Target, a PIN-family toxin from a Thiothrix toxin-antitoxin system: MNQEKKRVIFDTNALISAVIKPDSFPSFVFEYAKTHEHLFYSSATLAELRRVVDLPKFETYRRRFGDNREGFFLSYQEQATEANPAFTVTDCRDKDDNKFLALALSVDAEIIVSGDSDLLVLNPYQNIRILTIRQYAQDRGLAD

Starting antibody Fv: VH: QITLKESGPTLVKPTQTLTLTCTVSGFSVRFNDVHWIRQPPGKALEWLGVINFRGKKDYNAAFMSRLTITKDNSKNQVVLTMNNMDPVDTATYYCARVENNHEVIDYWGQGTLVTVSS VL: DIQMTQSPSSLSASVGDRVTITCKASQDVLELLAWYQQKPGKAPKLLIYDASNRATGVPDRFSGSGYGTDFTFTISSLQPEDIATYFCQQYLYLPETFGQGTKLEIK

Co-folded model of the target and the binder:
Amino acid sequence: MNQEKKRVIFDTNALISAVIKPDSFPSFVFEYAKTHEHLFYSSATLAELRRVVDLPKFETYRRRFGDNREGFFLSYQEQATEANPAFTVTDCRDKDDNKFLALALSVDAEIIVSGDSDLLVLNPYQNIRILTIRQYAQDRGLAD
Amino acid sequence: QITLKESGPTLVKPTQTLTLTCTVSGFSVRFNDVHWIRQPPGKALEWLGVINFRGKKDYNAAFMSRLTITKDNSKNQVVLTMNNMDPVDTATYYCARVENNHEVIDYWGQGTLVTVSS
Amino acid sequence: DIQMTQSPSSLSASVGDRVTITCKASQDVLELLAWYQQKPGKAPKLLIYDASNRATGVPDRFSGSGYGTDFTFTISSLQPEDIATYFCQQYLYLPETFGQGTKLEIK
């Protein structure tokens, strides 16, 4: 009970497996984060996630593992906080990833959990740690 | 350094039960999935089953009536038990780890040859 | 079960040659296909995952391509140390299944 909640942002790549493979390790880590952290998203990051998980390439995953999209988004939006930055940044080589950095600055996030090398290479971004799912899990005692 | 090592008998008589132990280092079976795969001499690799990080098991239907996979998180070991061995079960047996982000087997044990004969 | 059929079963090539091995799945496996290298008496080694991504530390001469049912593995310039058996694996459906292997030799 002595572990304080951290302000945490998950990028799109880190969330895809939690949506399409509910029994996976990434899904387990994200379920932990929903109840043990302060999670944030923006309208832009949520829209990107909705668009990506709806891609046709995930149709076979949905047949294999079930369609978990509705339950995921209801839970995510219920348990996380929406914040919309009033500014932009240009520090990431991939311009589509700058919205995660702007969100993190606007909410004074402590951690970005990412599967994207263009974000990961920026670690640390000011006082914000940018970690893989595995590194986040290690930090929280959920992995080796 | 990630390693897996299979240990157990190398010779088993028909009808006997095979027990193989996979001892891993450099990662924990508490947080990682481990698969068992075998290769009969001169034949393709055959997937036997998996125990996931939560302890959920999935078996190849061709073997599931005589196959059990268990693990001991404290010993960092995964155990394969296969009943009623037959000479056609002669094979090299491997345990293997799955890479979490891409869910692909990335590290294999060295393998152990199990011969089933009188 | 999904059958994985490799072609050819064996191959002999000279150092410097471009080598191509194909793998055909009996059903759509998306990009969830891996390629492994196995030398005699050694553990298999992951080379390519998700059809086209090189695993860490794998030389640039190894590449993979494909989606769905038809997959190709290429060694752009064969080296003496590449003598091995190569095999594909699908990991979308259980049981996971493997190609029969392609034995590569230097002539």
């Amino acid at each position: 009970m002595n572990q304080e909640k951290k302000r945490v942002i998950f990028d799109t790549n880190a969330l895809i497996s939690a949506v399409i493979k509910p029994d996976s390790f990434p899904s387990f880590v994200f379920e932990y984060a929903k109840t043990h952290e302060h999670l944030f998203y923006s309208s832009a990051t949520l829209a990107e996630l909705r668009r990506v998980v709806d891609l046709p390439k995930f149709e076979t995953y949905r047949r294999r593992f079930g369609d978990n999209r509705e339950g995921f988004f209801l839970s995510y939006q219920e348990q996380a906080t929406e914040a919309n930055p009033a500014f932009t940044v240009t520090d990431c080589r991939d311009k589509d990833d700058n919205k995660f950095l702007a969100l993190a600055l606007s909410v004074d996030a402590e951690i970005i959990v990412s599967g994207d090398s263009d974000l990961l290479v920026l670690n640390p971004y000011q006082n914000i740690r940018i970690l893989t799912i595995r590194q986040y899990a290690q930090d929280r005692g959920l992995a080796d | 350094q990630i390693t897996l090592k299979e240990s157990g008998p190398t010779l088993v008589k028909p009808t006997q039960t095979l027990t193989l132990t996979c001892t891993v280092s450099g990662f924990s079976v508490r947080f990682n999935d481990v698969h068992w795969i075998r290769q009969p001499p001169g034949k393709a690799l055959e997937w036997l089953g998996v125990i996931n990080f939560r302890g959920k098991k999935d078996y190849n239907a061709a073997f599931m009536s005589r196959l059990t996979i268990t693990k001991d998180n404290s010993k960092n070991q995964v155990v394969l038990t296969m009943n009623n061995m037959d000479p056609v079960d002669t094979a090299t047996y491997y345990c293997a780890r799955v890479e979490n982000n891409h869910e692909v087997i990335d590290y294999w044990g060295q393998g152990t040859l199990v011969t089933v004969s009188s | 079960d999904i059958q994985m059929t490799q072609s050819p079963s064996s191959l002999s090539a000279s150092v410097g040659d471009r080598v191509t091995i194909t793998c055909k799945a009996s059903q759509d496996v998306l990009e969830l296909l891996a390629w492994y290298q196995q030398k005699p008496g050694k553990a298999p080694k992951l080379l390519i995952y998700d059809a086209s991504n090189r695993a860490t530390g794998v030389p640039d001469r190894f590449s993979g391509s494909g989606y769905g049912t038809d997959f190709t593995f290429t060694i752009s310039s064969l080296q003496p140390e590449d003598i091995a058996t190569y095999f594909c694996q699908q990991y979308l459906y259980l049981p996971e299944t493997f190609g029969q292997g392609t034995k590569l030799e230097i002539k």

The site combined two aromatic patches, Phe25/Phe28 and Phe58/Tyr61, with charged residues and the target's C-terminal tail. At the outset, VH Phe53 lay against the first patch, VH Phe31 against the tail, and VL Leu30 and VL Leu32 against Tyr61. Binder residues are marked VH or VL and numbered sequentially along each chain; unmarked residues belong to the target. All structures and outcomes were computed, and none was tested experimentally.

## Design 1: VH 32, 53 and 54

With VH Asn32→Trp/Phe53→Leu/Arg54→Tyr, computed binding went down. VH Phe53 had covered Ser24, Phe25 and Phe28, VH Arg54 had leaned on Phe28, and VH Asn32 had grazed Arg134 and Asp144. The variant could not be placed reliably. Lost aromatic packing was a plausible cause, but no edit was isolated.

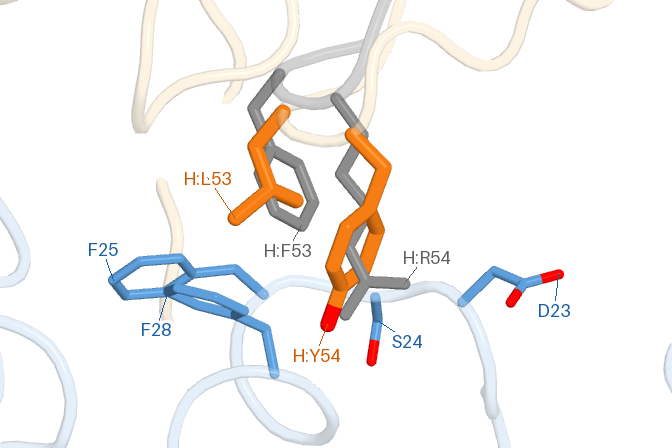
VH Phe53→Leu/Arg54→Tyr near Asp23, Ser24, Phe25 and Phe28, with old side chains gray, new ones orange and target residues blue. Only one of the repeated predictions is pictured each time, with dashes for its possible hydrogen bonds; some don't hold up in repeat predictions, and the text doesn't count them.

## Design 2: VH 103

VH Glu103→Ser lowered computed binding. The glutamate had rested against Lys21 and formed a salt bridge with it. Short, neutral serine probably could replace neither contact, although its pose was uncertain.

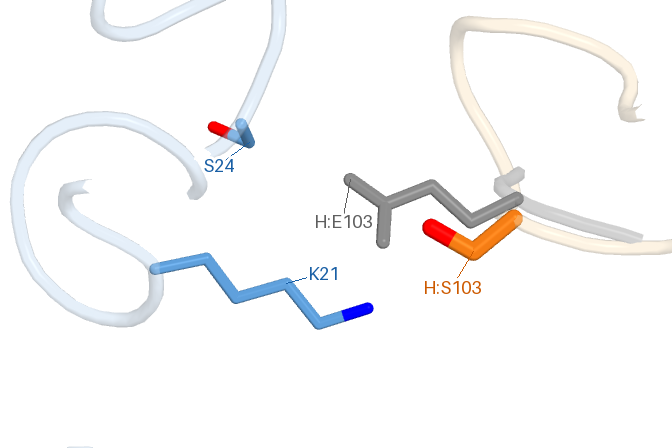
VH Glu103→Ser, laid onto the earlier pose, beside Lys21 and Ser24.

## Design 3: VH 28

Computed binding fell with VH Ser28→Asn. Serine had made a backbone hydrogen bond to Asp144. Asparagine could in principle do the same, and without a dependable pose the decline went unexplained.

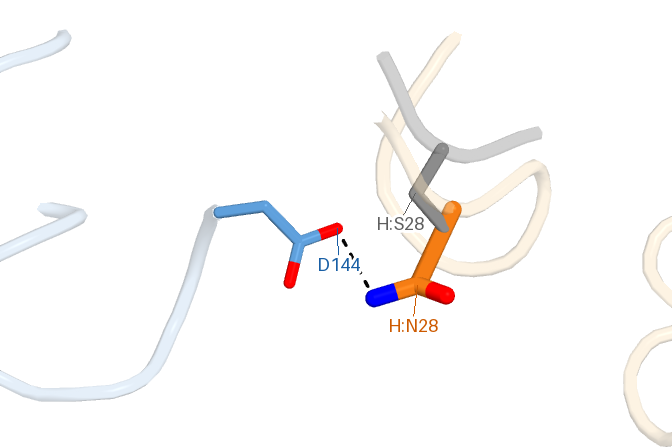
VH Ser28→Asn beside Asp144.

## Design 4: VH 100

VH Asn100→Ile sent computed binding down, leaving the starting Fv as the running best. Asparagine had packed against Phe25, whereas the variant had no well-defined placement. Despite the aromatic neighbour, a branched, nonpolar side chain seemed ill suited here.

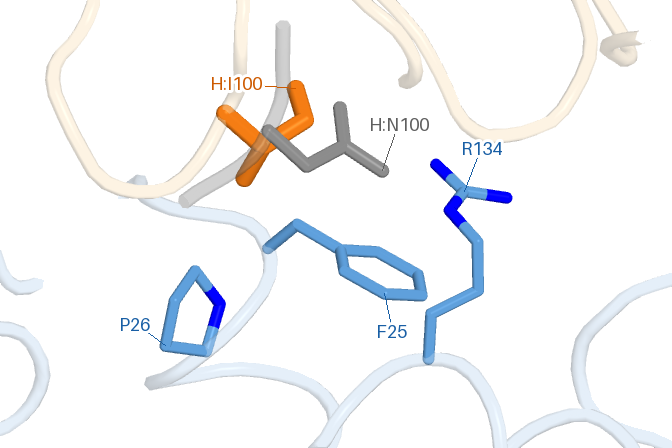
VH Asn100→Ile near Phe25, Pro26 and Arg134.

## Design 5: VH 100

With VH Asn100→Gln, computed binding went up, and this design became the running best. Glutamine kept the Phe25 contact and added a hydrogen bond to Arg134, although VH Glu103 stopped packing against Lys21. The extra methylene probably brought the amide within reach of the arginine.

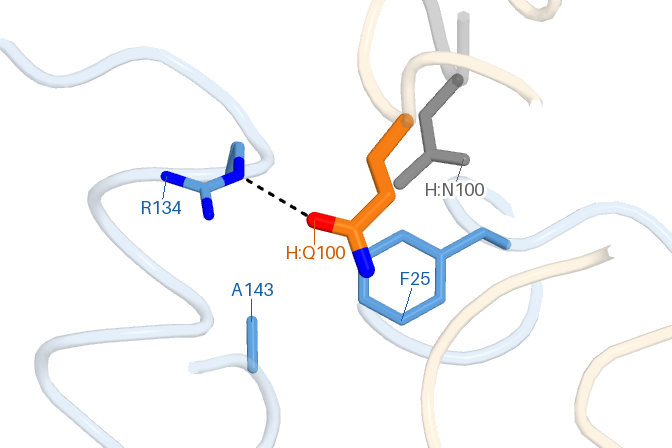
VH Asn100→Gln with Phe25, Arg134 and Ala143.

## Design 6: VH 103

Computed binding dropped sharply with VH Glu103→Asp. In the running best, glutamate paired with Lys21 and hydrogen-bonded to the Phe25 backbone. The variant gave no trustworthy pose. Since the charge was conserved, shorter reach was the likely problem.

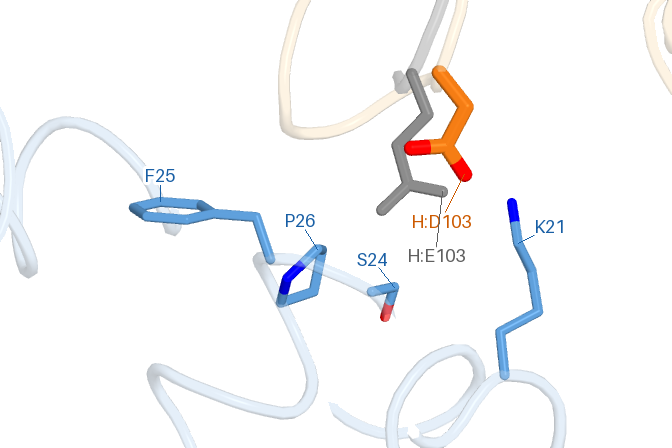
VH Glu103→Asp, superposed on the earlier pose, with Lys21, Ser24, Phe25 and Pro26.

## Design 7: VL 31

VL Glu31→Trp raised computed binding and was carried forward. Glutamate had found no consistent partner, whereas tryptophan lay against Phe58 and Tyr61, and VL Leu30 gained contact with Thr60. The broad indole ring presumably covered this aromatic surface better than a carboxylate could.

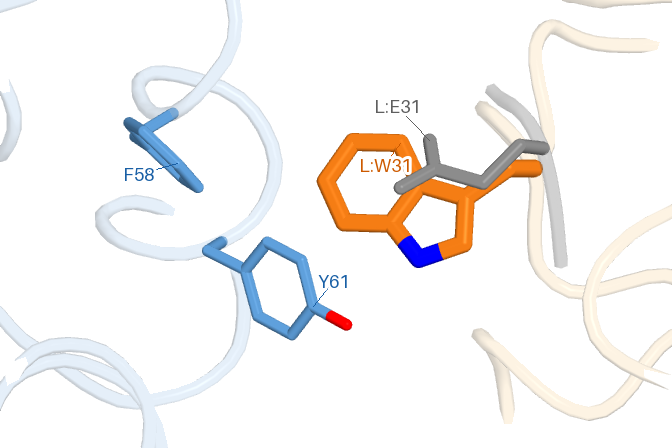
VL Glu31→Trp beside Phe58 and Tyr61.

## Design 8: VH 27, 28 and 52

After VH Phe27→Val/Ser28→Lys/Asn52→Pro, computed binding fell steeply. Lysine replaced serine's hydrogen bonds to Asp144 with packing and a salt bridge, while VH 27 and VH 52 lost faint contacts with Asp144 and Asp23, respectively. VH Arg54 and VH Asn101 gained contacts, but VH Lys56 lost its salt bridge to Asp23, and VH Glu103 left Ser24 and Phe25. Proline may have reshaped CDR-H2, though its effect could not be separated.

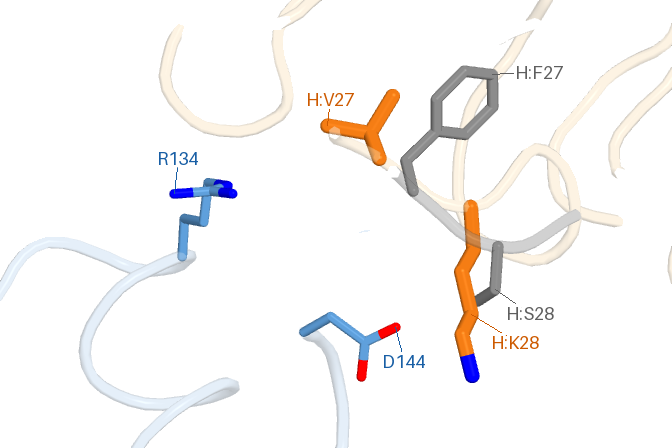
VH Phe27→Val/Ser28→Lys near Arg134 and Asp144.

## Design 9: VH 101

Computed binding rose with VH Asn101→Met, which joined the running best. A hydrogen bond to the Arg134 backbone gave way to packing against Pro26 and Ile133, suggesting that flexible methionine had reached a nonpolar surface. Elsewhere, VH Phe31 gained contact with Asp144 and VL Leu92 a backbone hydrogen bond to Arg64, while VH Gln100 and VH Glu103 shed some contacts.

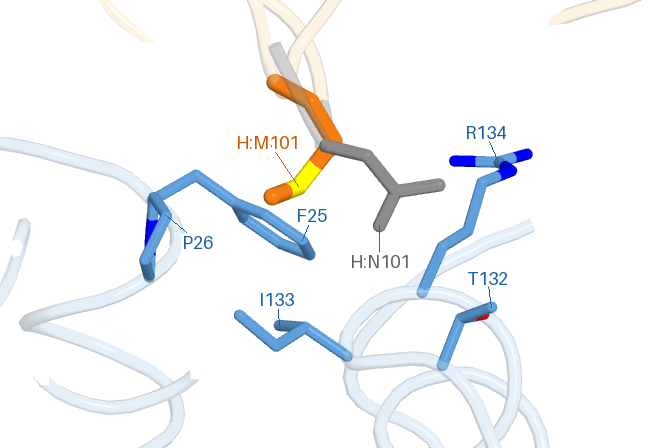
VH Asn101→Met among Pro26, Thr132, Ile133 and Arg134.

## Design 10: VH 103

In this new background, VH Glu103→Asp drove computed binding far down. Both acids formed the salt bridge with Lys21, so the contacts did not explain the loss. Charge pairing alone was apparently insufficient.

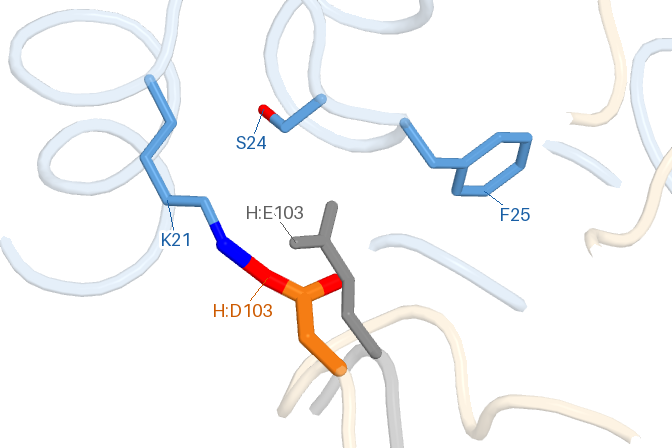
VH Glu103→Asp with Lys21, Ser24 and Phe25.

## Design 11: VH 28 and 31, VL 94

With VH Ser28→Arg/VH Phe31→Tyr/VL Leu94→Tyr, computed binding declined. Arginine formed a salt bridge with Asp144, which lost its hydrogen bonds from VH 28 and VH Asn32. VH Tyr31 kept Leu142 but exchanged Ala143 and Asp144 for Phe28, and VL 94 still only brushed Arg64. Together, the edits may have loosened the hold on the tail.

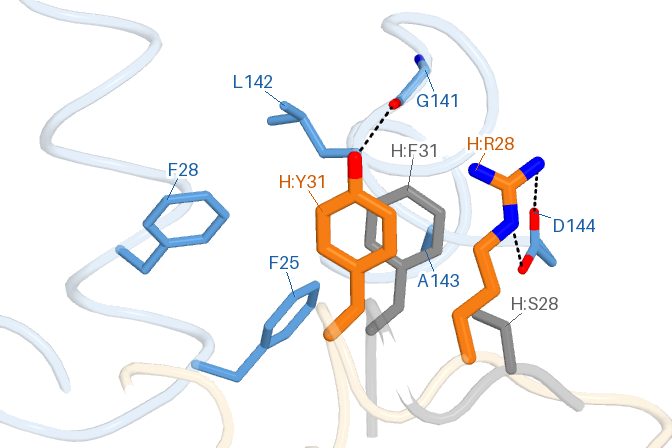
VH Ser28→Arg/Phe31→Tyr near Phe28, Leu142, Ala143 and Asp144.

## Design 12: VH 28 and 31, VL 93

VH Ser28→Arg/VH Phe31→Gln/VL Tyr93→Ala brought a large fall in computed binding. The variant's position was unresolved. Besides replacing the serine bonded to Asp144, the edits removed rings that had rested on the tail and on Arg64. Either loss could have mattered.

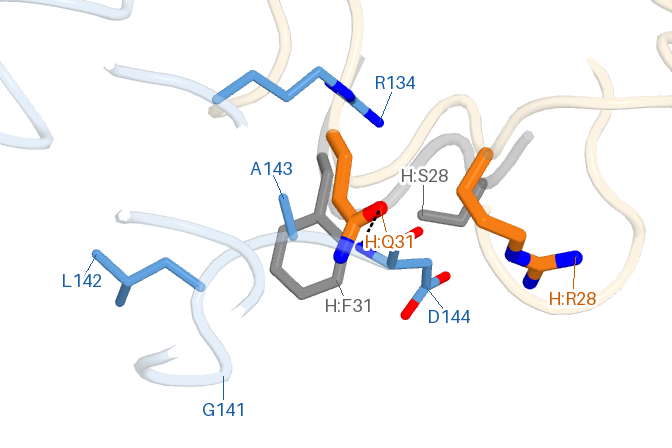
VH Ser28→Arg/Phe31→Gln with Arg134 and the tail from Gly141 to Asp144.

## Design 13: VH 54 and 56, VL 30

Computed binding went far down with VH Arg54→Ile/VH Lys56→Trp/VL Leu30→Gln. The original residues had supplied, respectively, packing against Phe28, a salt bridge to Asp23, and packing against Thr60 and Tyr61. No reliable pose emerged. Lost charge near Asp23 and added polarity near Tyr61 were both possible causes.

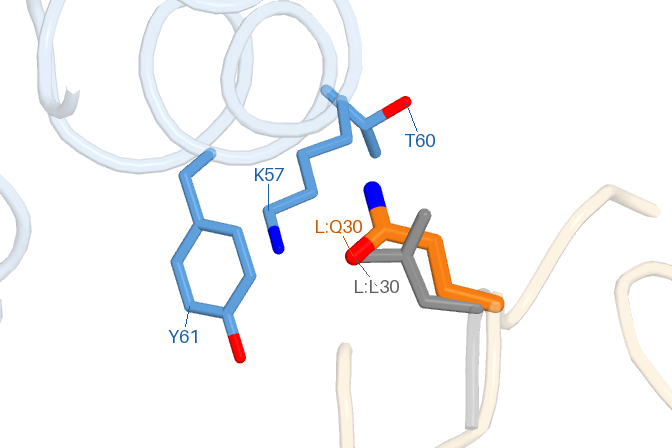
VL Leu30→Gln, laid onto the earlier pose, near Lys57, Thr60 and Tyr61.

## Design 14: VL 28

VL Asp28→His left computed binding about level and was not kept. Both residues only skimmed Thr60, which suggested a tolerant position at the rim.

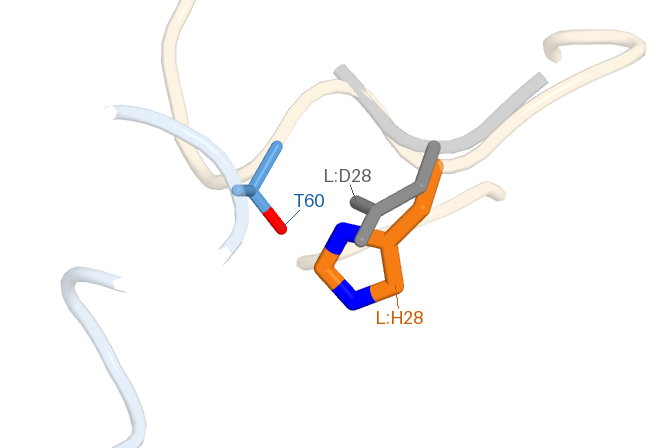
VL Asp28→His beside Thr60.

## Design 15: VL 32

Computed binding held roughly steady with VL Leu32→Ile, and the running best retained leucine. Packing against Tyr61 dwindled to a light touch, so that particular contact seemed to contribute little.

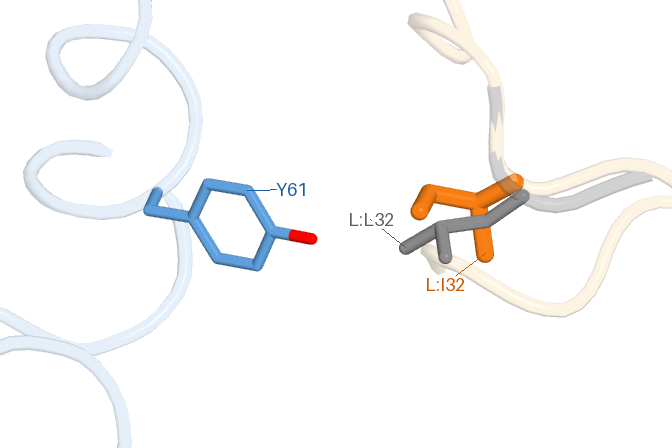
VL Leu32→Ile beside Tyr61.

## Design 16: VH 28 and 101, VL 96

With VH Ser28→Arg/VH Met101→Asp/VL Glu96→Tyr, computed binding went up, giving a new running best. Arginine kept the backbone hydrogen bond to Asp144 and added packing and a salt bridge. Aspartate traded methionine's contacts for packing against Thr132 and Arg134, with hydrogen bonds to Thr132 and the backbone of Ile133 and Arg134. Such backbone amides at the start of a helix generally suit a carboxylate.

VL Tyr96 hydrogen-bonded to Lys21, where glutamate had made no lasting contact. VH Gln100 and VH Glu103 exchanged their polar bonds to Arg134 and Lys21 for packing, and VL Leu30 left Thr60. No single edit could be credited.

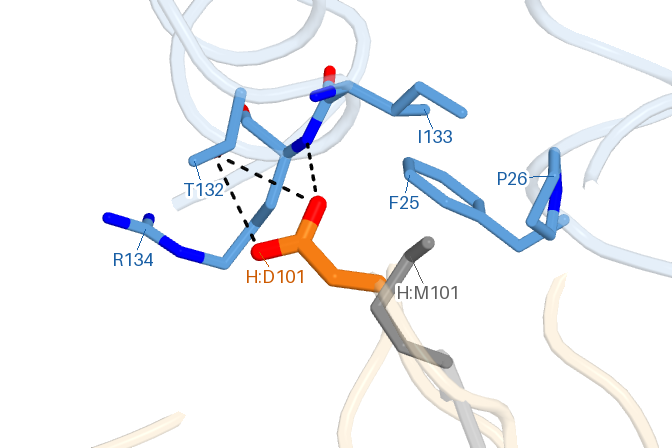
VH Met101→Asp among Pro26, Thr132, Ile133 and Arg134.

## The best design and its site

Design 16 was best overall, with computed binding far above the start and a confidently predicted interface. It carried VH Ser28→Arg/Asn100→Gln/Asn101→Asp and VL Glu31→Trp/Glu96→Tyr.

Final Fv: VH: QITLKESGPTLVKPTQTLTLTCTVSGFRVRFNDVHWIRQPPGKALEWLGVINFRGKKDYNAAFMSRLTITKDNSKNQVVLTMNNMDPVDTATYYCARVEQDHEVIDYWGQGTLVTVSS VL: DIQMTQSPSSLSASVGDRVTITCKASQDVLWLLAWYQQKPGKAPKLLIYDASNRATGVPDRFSGSGYGTDFTFTISSLQPEDIATYFCQQYLYLPYTFGQGTKLEIK

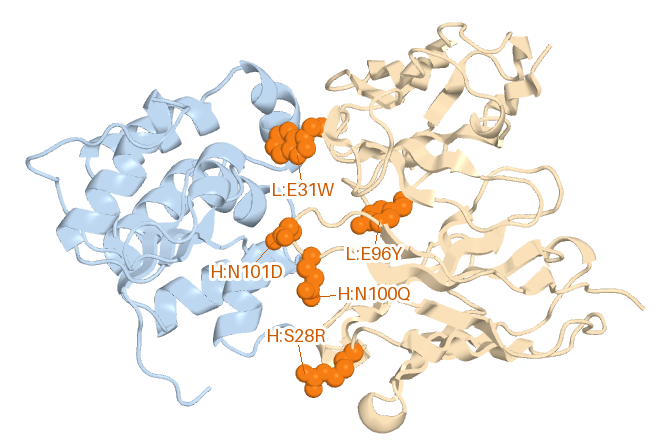
The final complex, with the target pale blue, the binder pale orange and side chains changed from the start as orange spheres.

The predictions favored aromatic and nonpolar cover for the target's hydrophobic surfaces. In the final model, VL Trp31 lay on Ile16, Ile20 and Phe58 alongside VL Leu30, VH Phe53 on Phe25 and Phe28, VH Phe31 on the tail, and VL Tyr93 on Arg64 and Phe65. Of these, only the tryptophan was tested alone.

In CDR-H3, they favored the reach of glutamine at VH 100 and glutamate at VH 103. VH 101 accepted either methionine for packing or, in combination with other edits, aspartate for backbone hydrogen bonds. VH Arg28 facing Asp144 and VL Tyr96 facing Lys21 were supported only within that combination, and the arginine also appeared in poorer designs.

The changes to avoid, by these predictions, were shortening VH Glu103, placing isoleucine at VH 100 or asparagine at VH 28, and making combined edits that disturbed CDR-H2 or replaced VH Phe31.